A Nanobody on a Thiamine Pyrophosphate Enzyme Domain: Mutations at the Interface

The surface covered here is largely one helix of the target, running through Gly137, Cys138, Pro140, Asp141, Ala142, Glu144, Ala145, Leu148 and Gln149. Around it lie Glu13 on another helix, His128 on a strand, and Asp124 and Arg151 in loops. The patch is mixed: acidic side chains sit beside small and greasy ones, with Leu148 the largest apolar residue of the helix. The target is the thiamine pyrophosphate enzyme N-terminal TPP-binding domain-containing protein from Pseudomonadota, possibly one domain of a longer chain.

Target sequence: MDVHDMIHDRLRETGVTLAATLPDDWVAPLIGRIDRDPEMRHVPVAREAEAIAVCSGAFFGGVRSVAVMGATGLLTCMGELATLNLRHQIPVFIVASRRGSIDDHRVYQEVQGRRTFAVLDAYDFPYHVVERTEDLGCIPDAYEACRLQKRPFVLFLARKLVKGAAA

The binder is a nanobody, a single antibody domain that binds through three loops, CDR1 to CDR3. Its residues are numbered sequentially along the chain shown.

Starting binder sequence: QVQLQESGGGLVQSGGSLRLSCAASRNIDGIRLFGWYRQAPGNQRELVASIFKYVGNFYVDSVKGRFTISRDIAENTVYLQMNSLNPEDTAVYYCKGSEFYGGDYEDYWGKGTQVTVSS

Predicted starting complex, target first:
Amino acid sequence: MDVHDMIHDRLRETGVTLAATLPDDWVAPLIGRIDRDPEMRHVPVAREAEAIAVCSGAFFGGVRSVAVMGATGLLTCMGELATLNLRHQIPVFIVASRRGSIDDHRVYQEVQGRRTFAVLDAYDFPYHVVERTEDLGCIPDAYEACRLQKRPFVLFLARKLVKGAAA
Amino acid sequence: QVQLQESGGGLVQSGGSLRLSCAASRNIDGIRLFGWYRQAPGNQRELVASIFKYVGNFYVDSVKGRFTISRDIAENTVYLQMNSLNPEDTAVYYCKGSEFYGGDYEDYWGKGTQVTVSS
């Protein structure tokens, strides 16, 4: 079974009906499944902050949503997450590829990974890394944690989860 | 149906410690989420700490570093260790358990236990 089918199924199980997405080679297959799903509104955007804004608006409309992006893109919208979501207690659930794409240099990958988590820690943004397909059951829990904590929650998709399925 | 019973509340001096217990009527290994909430007079019930089976623990800023949530599968019990208590921690503390069932969460609440912190 394809891991992206499993992730998509878990998002539907969670009640997510809107997804704001940015291109990323690791999550492109997931985005494709979202785009083909008639029960899920797909909103492709040009900037990560736009995905945050769309999902924040969905919250006020009582609509469950997910922002899908790469970890590098996540770092570009930390200001918005802090000044909109954290300050005003607006939950936003983010699914992000953890940097480690096939094309990345090993040293670059390790440095970027440590810095991403350090940045999230500095903002007190919760996150969880999914490394194995048997752990994808955590997606509804991560969403509920996001709702309860009333702040951004980032679910990272680890390299071995995505590459294992893609390979 | 899960029944939850809190215990361990009481009167404590400022700077003191208490450990709250939340005993469940059945095996808690299948219960994916537990939380401790508190409600002071005139306020809304607010989340204090939560523990998920699959994701990490969470603490609100006012208790972070002072309170610790944990669970013991063998005893079917969830704990809240409360250290360095101050009068602002005075409230009725409620345990909540949530099961994930076919795409939905079902919530179960305890009856609450009073914690009073004197100055």

All structures, contacts and binding effects below are computed, not measured; each effect is judged from how a structure prediction model scores the interface. Each mutant is compared with the parent sequence, the best design so far.

In the starting model, the binder's Arg32 (CDR1) forms a salt bridge with the target's Asp141, Phe52 (CDR2) lies on Asp141, Glu144 and Ala145, and Lys64 (framework) pairs with Asp124.

1. The first mutation is Phe58→Leu, in CDR2. In the parent sequence, Phe58 packs against the target's Gln149 and Arg151. Phe58→Leu on the binder: predicted binding is about flat against the parent sequence, which stays unchanged. Leu58 keeps Gln149 but loses Arg151. Elsewhere, Arg32 and Tyr54 now pack on Gly137, while Leu33 lets go of Leu148. Probably the aromatic ring is not essential here, since a smaller apolar side chain serves about as well.

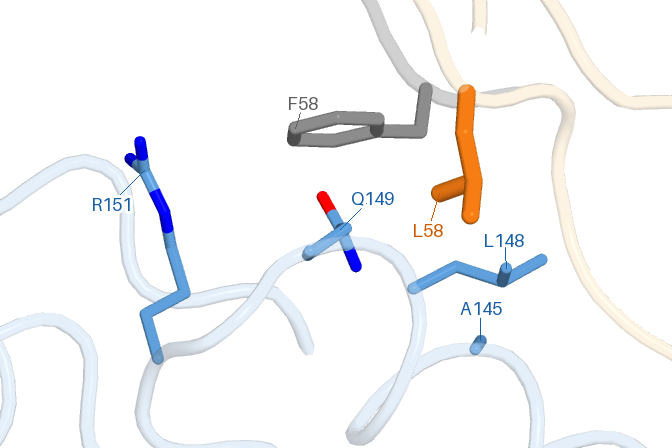
Phe58→Leu in close-up, with the old side chain gray, the new one orange, and target residues Ala145, Leu148, Gln149 and Arg151 blue. Throughout, dashed lines are the polar contacts of just the one model drawn; only those that persist from model to model count as bonds in the text.

2. The next mutation is Lys96→Leu, at the start of CDR3. Lys96 makes only slight contact with the target's Leu148. According to the prediction, the Lys96→Leu mutant binds the target far worse than the parent sequence, and it is not kept. The model no longer settles on a trustworthy placement, so no new contacts can be read. So light a contact does not explain so large a loss; the missing positive charge may matter, but the contacts do not show how.

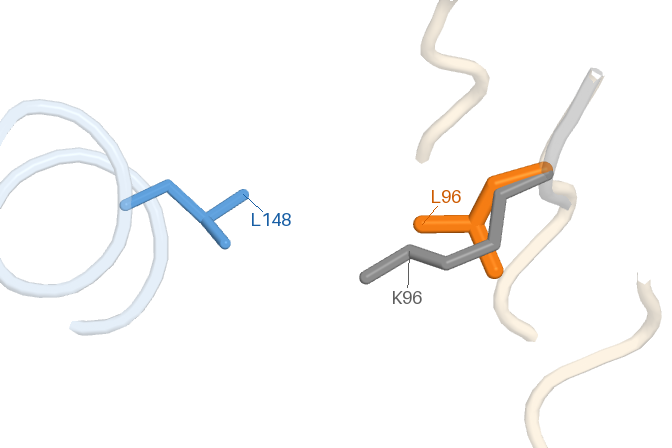
Lys96→Leu, with the mutant laid onto the earlier design's pose, near target residue Leu148.

3. Tyr54→Phe, in CDR2, removes a single hydroxyl group. Tyr54 packs on the target's Cys138. The predicted change in binding for Tyr54→Phe is essentially none, and the parent sequence stands. Phe54 rests on Cys138 just as the tyrosine does. The likely inference is that the aromatic ring does most of the work in this setting and the hydroxyl adds little.

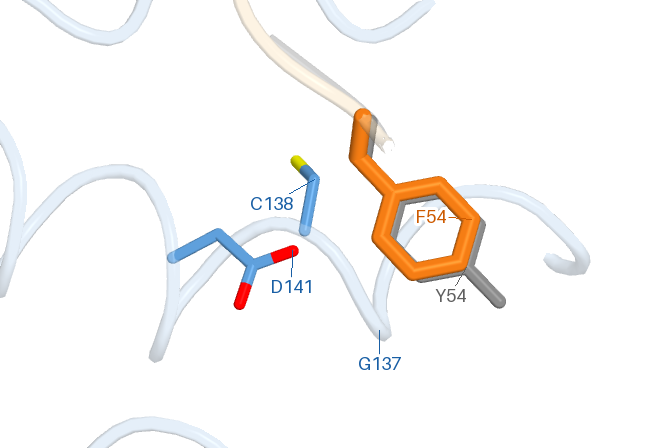
Tyr54→Phe in close-up, with target residues Gly137, Cys138 and Asp141.

4. Val55→Tyr places a large aromatic residue in CDR2. Val55 packs on the target's His128, Asp141 and Ala142. Binding is evaluated computationally for Val55→Tyr, which hurts it severely, so valine stays. The mutant has no reliable predicted pose, and its contacts are unknown. A plausible reason is size: tyrosine is much bulkier than valine, and a position enclosed by three target residues may have no room for it.

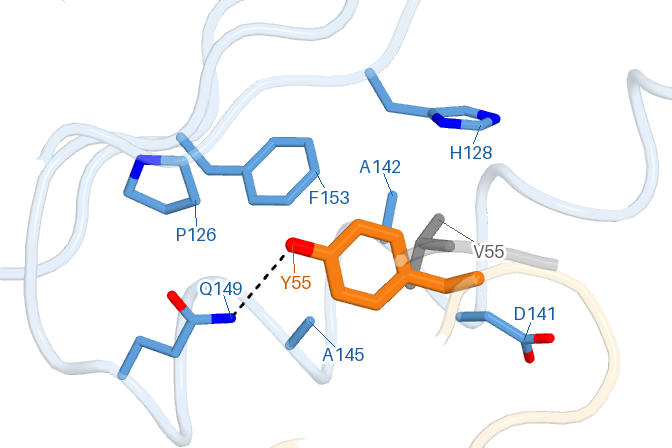
Val55→Tyr in close-up, with target residues including His128, Asp141, Ala142 and Phe153.

5. Phe58→Ile returns to CDR2 position 58, where Phe58 still packs on the target's Gln149 and Arg151. Phe58→Ile on the binder: predicted binding is up against the parent sequence, and the mutation is carried forward. Ile58 gives up Arg151 but packs on Leu148 as well as Gln149. Tyr54 gains packing on Asp135 and Gly137, while Tyr105 loses a hydrogen bond to the backbone of Asp141. The gain may come from setting an apolar side chain against apolar Leu148.

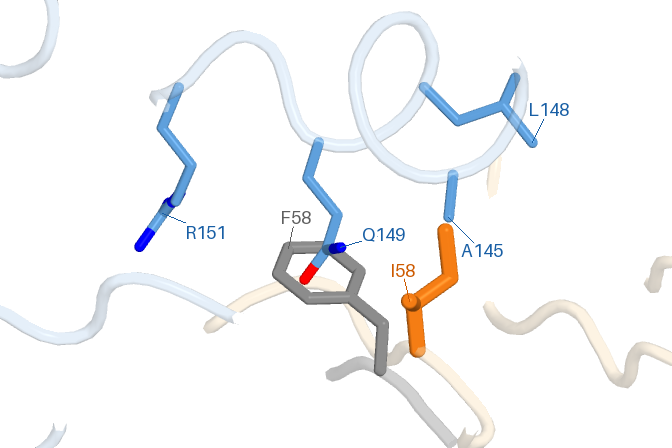
Phe58→Ile in close-up, with target residues Ala145, Leu148, Gln149 and Arg151.

6. With Ile58 in the parent sequence, the next mutation is Phe52→Leu, also in CDR2. Phe52 packs on the target's Asp141, Glu144 and Ala145. According to the prediction, the Phe52→Leu mutant binds the target far worse than the parent sequence, and phenylalanine is retained. Leu52 still touches Asp141 and Glu144 but loses Ala145. Tyr54 also loses Asp135, and Val55 loses Cys138. Leucine is smaller than phenylalanine and has no ring, so it probably covers this part of the helix less well.

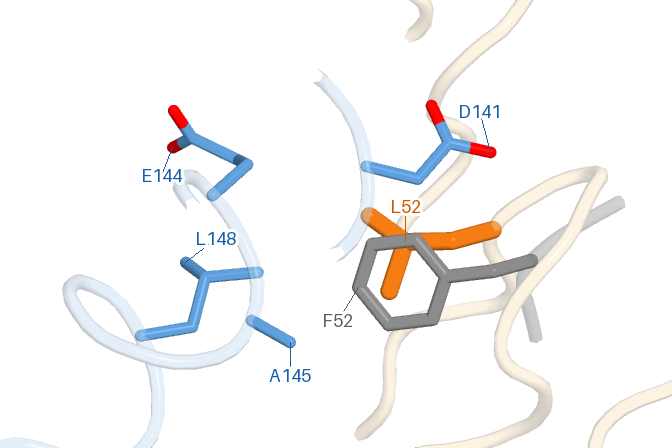
Phe52→Leu in close-up, with target residues Asp141, Glu144, Ala145 and Leu148.

7. Ile58→Asn puts a polar side chain in CDR2 where Ile58 packs on the target's Leu148 and Gln149. The predicted change in binding for Ile58→Asn is a large decrease, and isoleucine remains. Asn58 forms a hydrogen bond with Gln149 and still packs on it, but its own contact with Leu148 is gone. Leu33 and Phe52 now reach Leu148 instead. The new hydrogen bond apparently does not repay the loss of an apolar side chain at this position.

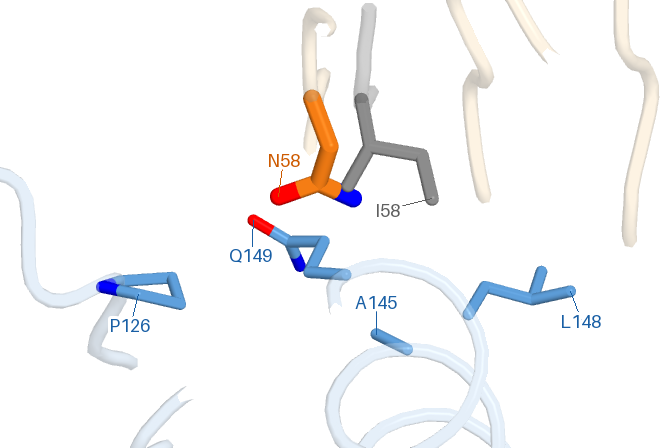
Ile58→Asn in close-up, with target residues Pro126, Ala145, Leu148 and Gln149.

8. Val55→Ile lengthens a CDR2 side chain by one carbon. In the current parent sequence, Val55 packs on the target's His128, Cys138, Asp141 and Ala142. Binding is evaluated computationally for Val55→Ile, which helps it, and the mutation is carried forward. Ile55 exchanges Ala142 for Phe153 and keeps the other three contacts. Arg32 also gains a salt bridge with Glu13. The extra apolar reach toward Phe153 is a reasonable explanation.

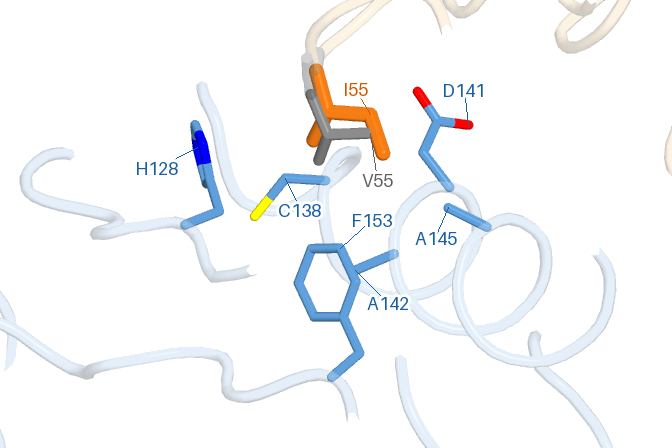
Val55→Ile in close-up, with target residues including His128, Cys138, Asp141 and Phe153.

9. Ser50→Met, in CDR2, replaces a small polar residue that only grazes the target's Leu148. Ser50→Met on the binder: predicted binding is about flat against the parent sequence, so serine stays. Met50 does pack on Leu148, but Arg32 no longer packs on Asp141. The added apolar contact may be offset by that change elsewhere.

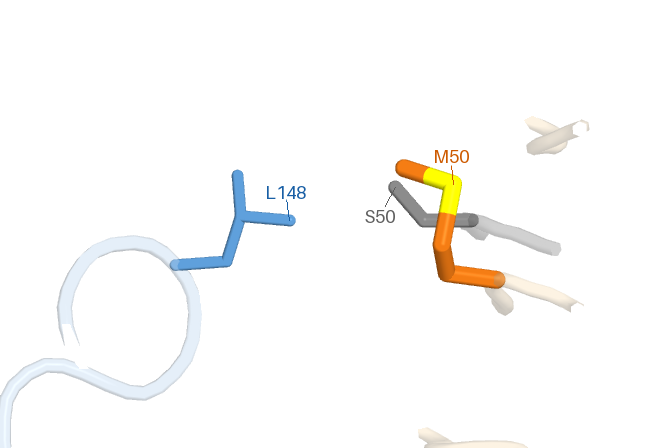
Ser50→Met in close-up, with target residue Leu148.

10. Phe52→Met tests a long, flexible, non-aromatic side chain in CDR2. Phe52 packs on the target's Asp141, Glu144 and Ala145. According to the prediction, the Phe52→Met mutant binds the target worse than the parent sequence, and phenylalanine stays. Met52 touches the same three residues, and Ile58 even gains Ala145. The list of contacts therefore does not explain the loss, though the missing aromatic ring is a likely factor.

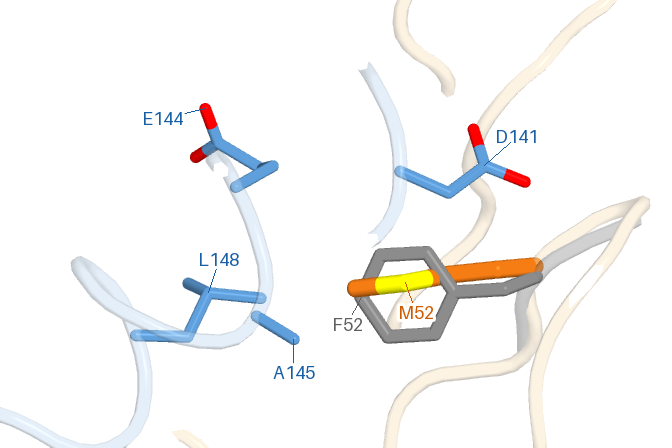
Phe52→Met in close-up, with target residues Asp141, Glu144, Ala145 and Leu148.

11. Phe52→Asp puts a negative charge at the same CDR2 position, where Phe52 packs on the target's Asp141, Glu144 and Ala145. The predicted change in binding for Phe52→Asp is a large decrease, and the mutation is dropped. No dependable pose emerges from the model. The likely reason is plain: aspartate gives up the apolar ring and brings a like charge toward Asp141 and Glu144.

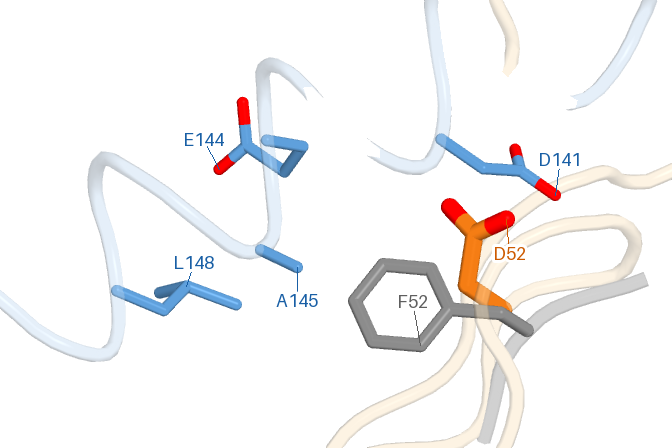
Phe52→Asp, with the mutant laid onto the earlier design's pose, near target residues Asp141, Glu144, Ala145 and Leu148.

12. Three mutations come together: Phe52→Ile and Tyr54→Asp in CDR2, and Tyr105→Ile in CDR3. Phe52 packs on the target's Asp141, Glu144 and Ala145. Tyr54 packs on Asp135, Gly137, Cys138 and Asp141, and its backbone hydrogen-bonds to Asp141. Tyr105 hydrogen-bonds to the backbone of Pro140. Binding is evaluated computationally for the triple mutant, which hurts it severely, and none of the three is kept. The pose is not reliable. Two aromatic contacts are lost and an acid is placed near Asp135 and Asp141, but the shares of blame cannot be separated.

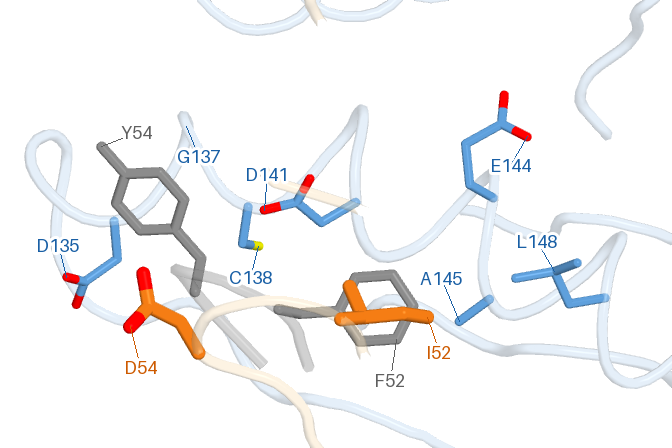
Tyr54→Asp and Phe52→Ile in close-up, with target residues including Asp135, Cys138, Asp141 and Glu144.

13. Arg32→Lys, in CDR1, exchanges one positive side chain for another. Arg32 forms salt bridges with the target's Glu13 and Asp141, hydrogen-bonds to the backbone of Gly137, and packs on Pro140 and Asp141, despite lying near the like-charged Arg10. Arg32→Lys on the binder: predicted binding is about flat against the parent sequence, which keeps arginine. Lys32 retains only the salt bridge with Glu13 and the proximity to Arg10. Preserving the positive charge may be what matters most.

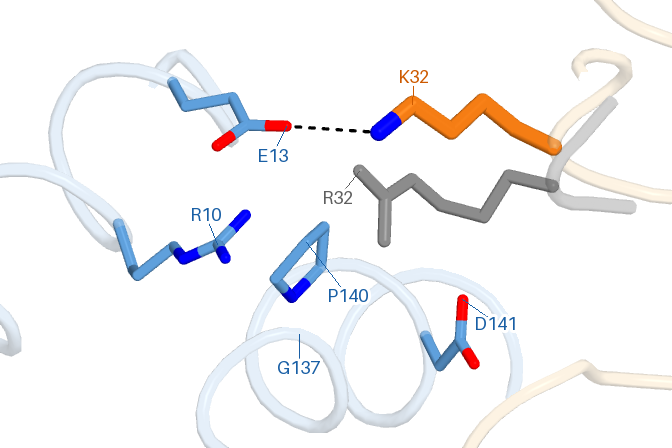
Arg32→Lys in close-up, with target residues Arg10, Glu13, Gly137, Pro140 and Asp141.

14. Ile55→Asn brings a polar side chain to CDR2 position 55, where Ile55 packs on the target's His128, Cys138, Asp141 and Phe153. According to the prediction, the Ile55→Asn mutant binds the target far worse than the parent sequence, and isoleucine stays. The model gives no pose firm enough to read contacts from. Asparagine probably cannot replace the apolar surface that isoleucine offers here.

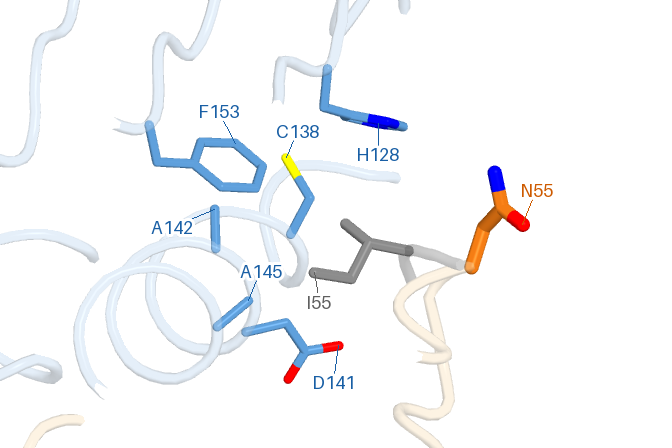
Ile55→Asn, with the mutant laid onto the earlier design's pose, near target residues including His128, Cys138, Asp141 and Phe153.

15. Three mutations are made together: Gly56→Gln in CDR2, and Phe100→Arg and Gly102→Tyr in CDR3. Phe100 packs on the target's Glu13; neither glycine has a lasting contact. The predicted change in binding for the triple mutant is an increase, and all three are carried forward. Tyr102 packs on Thr14, Gly15 and Arg64, and neighboring Tyr101 gains packing on Pro140 and Asp141 and a hydrogen bond to Asp141. Gln56 and Arg100 hold no steady contact. The new tyrosine contacts may contribute, but the three effects cannot be separated.

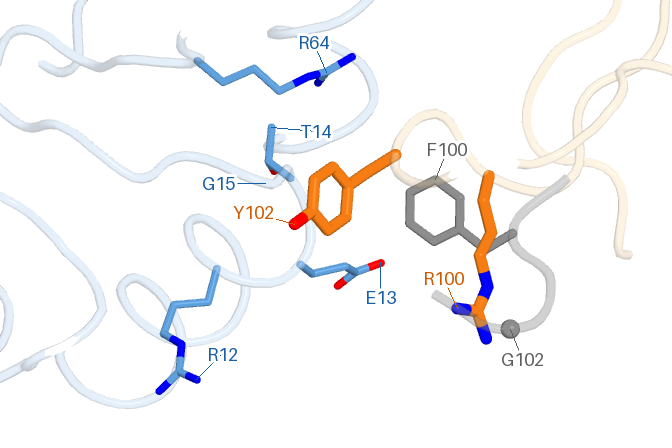
Gly102→Tyr and Phe100→Arg, with the old binder laid onto the new pose, near target residues including Glu13, Thr14, Gly15 and Arg64.

16. Ile58→Leu, in CDR2, swaps one branched apolar side chain for another. Ile58 packs on the target's Leu148 and Gln149. Binding is evaluated computationally for Ile58→Leu, which neither helps nor hurts it appreciably, so isoleucine stays. Leu58 packs on Ala145 and Gln149 instead. The two side chains are equal in size and similarly greasy, which probably explains the near tie.

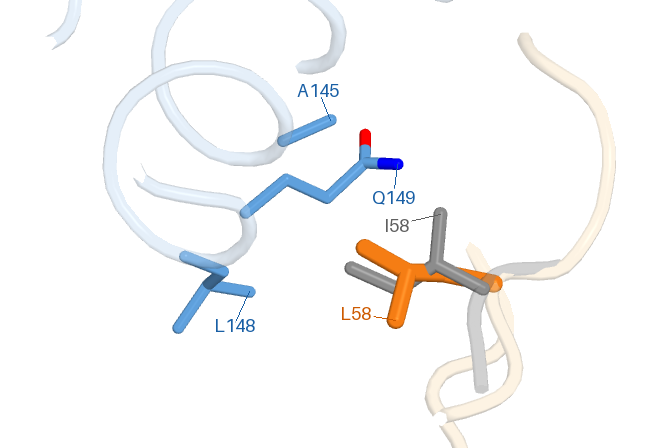
Ile58→Leu in close-up, with target residues Ala145, Leu148 and Gln149.

17. Leu33→Met, in CDR1, replaces a residue that makes only marginal contact with the target's Glu144 and Leu148. Leu33→Met on the binder: predicted binding is up against the parent sequence, and the mutation is carried forward. Met33 has the same marginal contacts as leucine, so the contacts do not explain the gain. Methionine's greater flexibility may help, but that is only a guess.

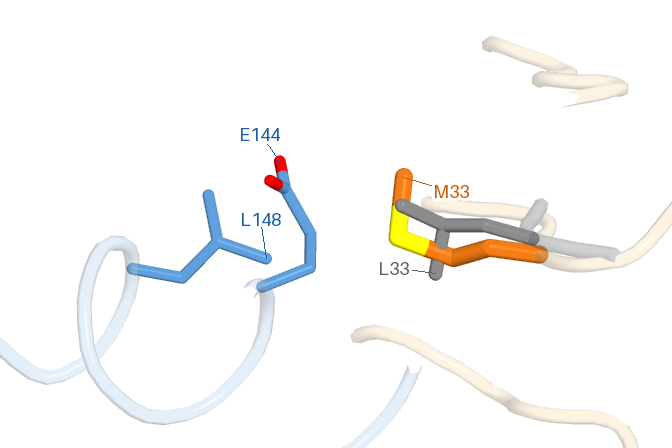
Leu33→Met in close-up, with target residues Glu144 and Leu148.

The overall best design is this last mutant, which combines Leu33→Met, Val55→Ile, Gly56→Gln, Phe58→Ile, Phe100→Arg and Gly102→Tyr. Its binding is predicted to be far better than that of the starting binder, with a confidently modelled interface.

Final binder sequence: QVQLQESGGGLVQSGGSLRLSCAASRNIDGIRMFGWYRQAPGNQRELVASIFKYIQNIYVDSVKGRFTISRDIAENTVYLQMNSLNPEDTAVYYCKGSERYYGDYEDYWGKGTQVTVSS

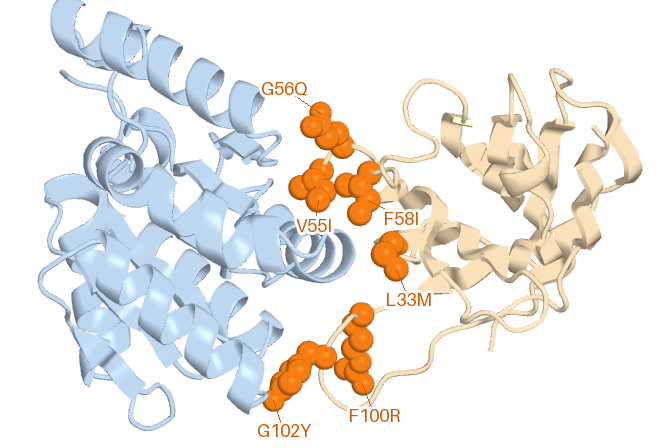
The whole final complex, with the target pale blue, the binder pale orange, and side chains that differ from the starting binder shown as orange spheres.

What this target wants from a binder, as far as the predictions show, is an apolar center with well-placed charge around it. Position 52 favors phenylalanine over the target's Asp141, Glu144 and Ala145; leucine, methionine and aspartate all do worse there. Position 55 favors a compact aliphatic residue, with isoleucine ahead of valine, while tyrosine and asparagine are heavily penalized. Position 58 favors isoleucine or leucine near Leu148 and Gln149, with little to choose between them, and disfavors asparagine. Position 54 accepts tyrosine or phenylalanine against Cys138; aspartate there is suspect, though it was tried only alongside other mutations.

Charge matters at the edges. A positive residue at position 32 suits Glu13 and Asp141, and arginine and lysine score alike. Lys64 pairs with Asp124 but is never varied, and Lys96 appears important for reasons the contacts do not reveal. In CDR3, Tyr101 and Tyr102 cover Pro140, Asp141, Thr14, Gly15 and Arg64 in the final model, although the benefit of Tyr102 is not isolated from its two companions. The predictions favor avoiding negative charge beside the acidic helix, polar side chains at positions 55 and 58, and excess bulk at position 55.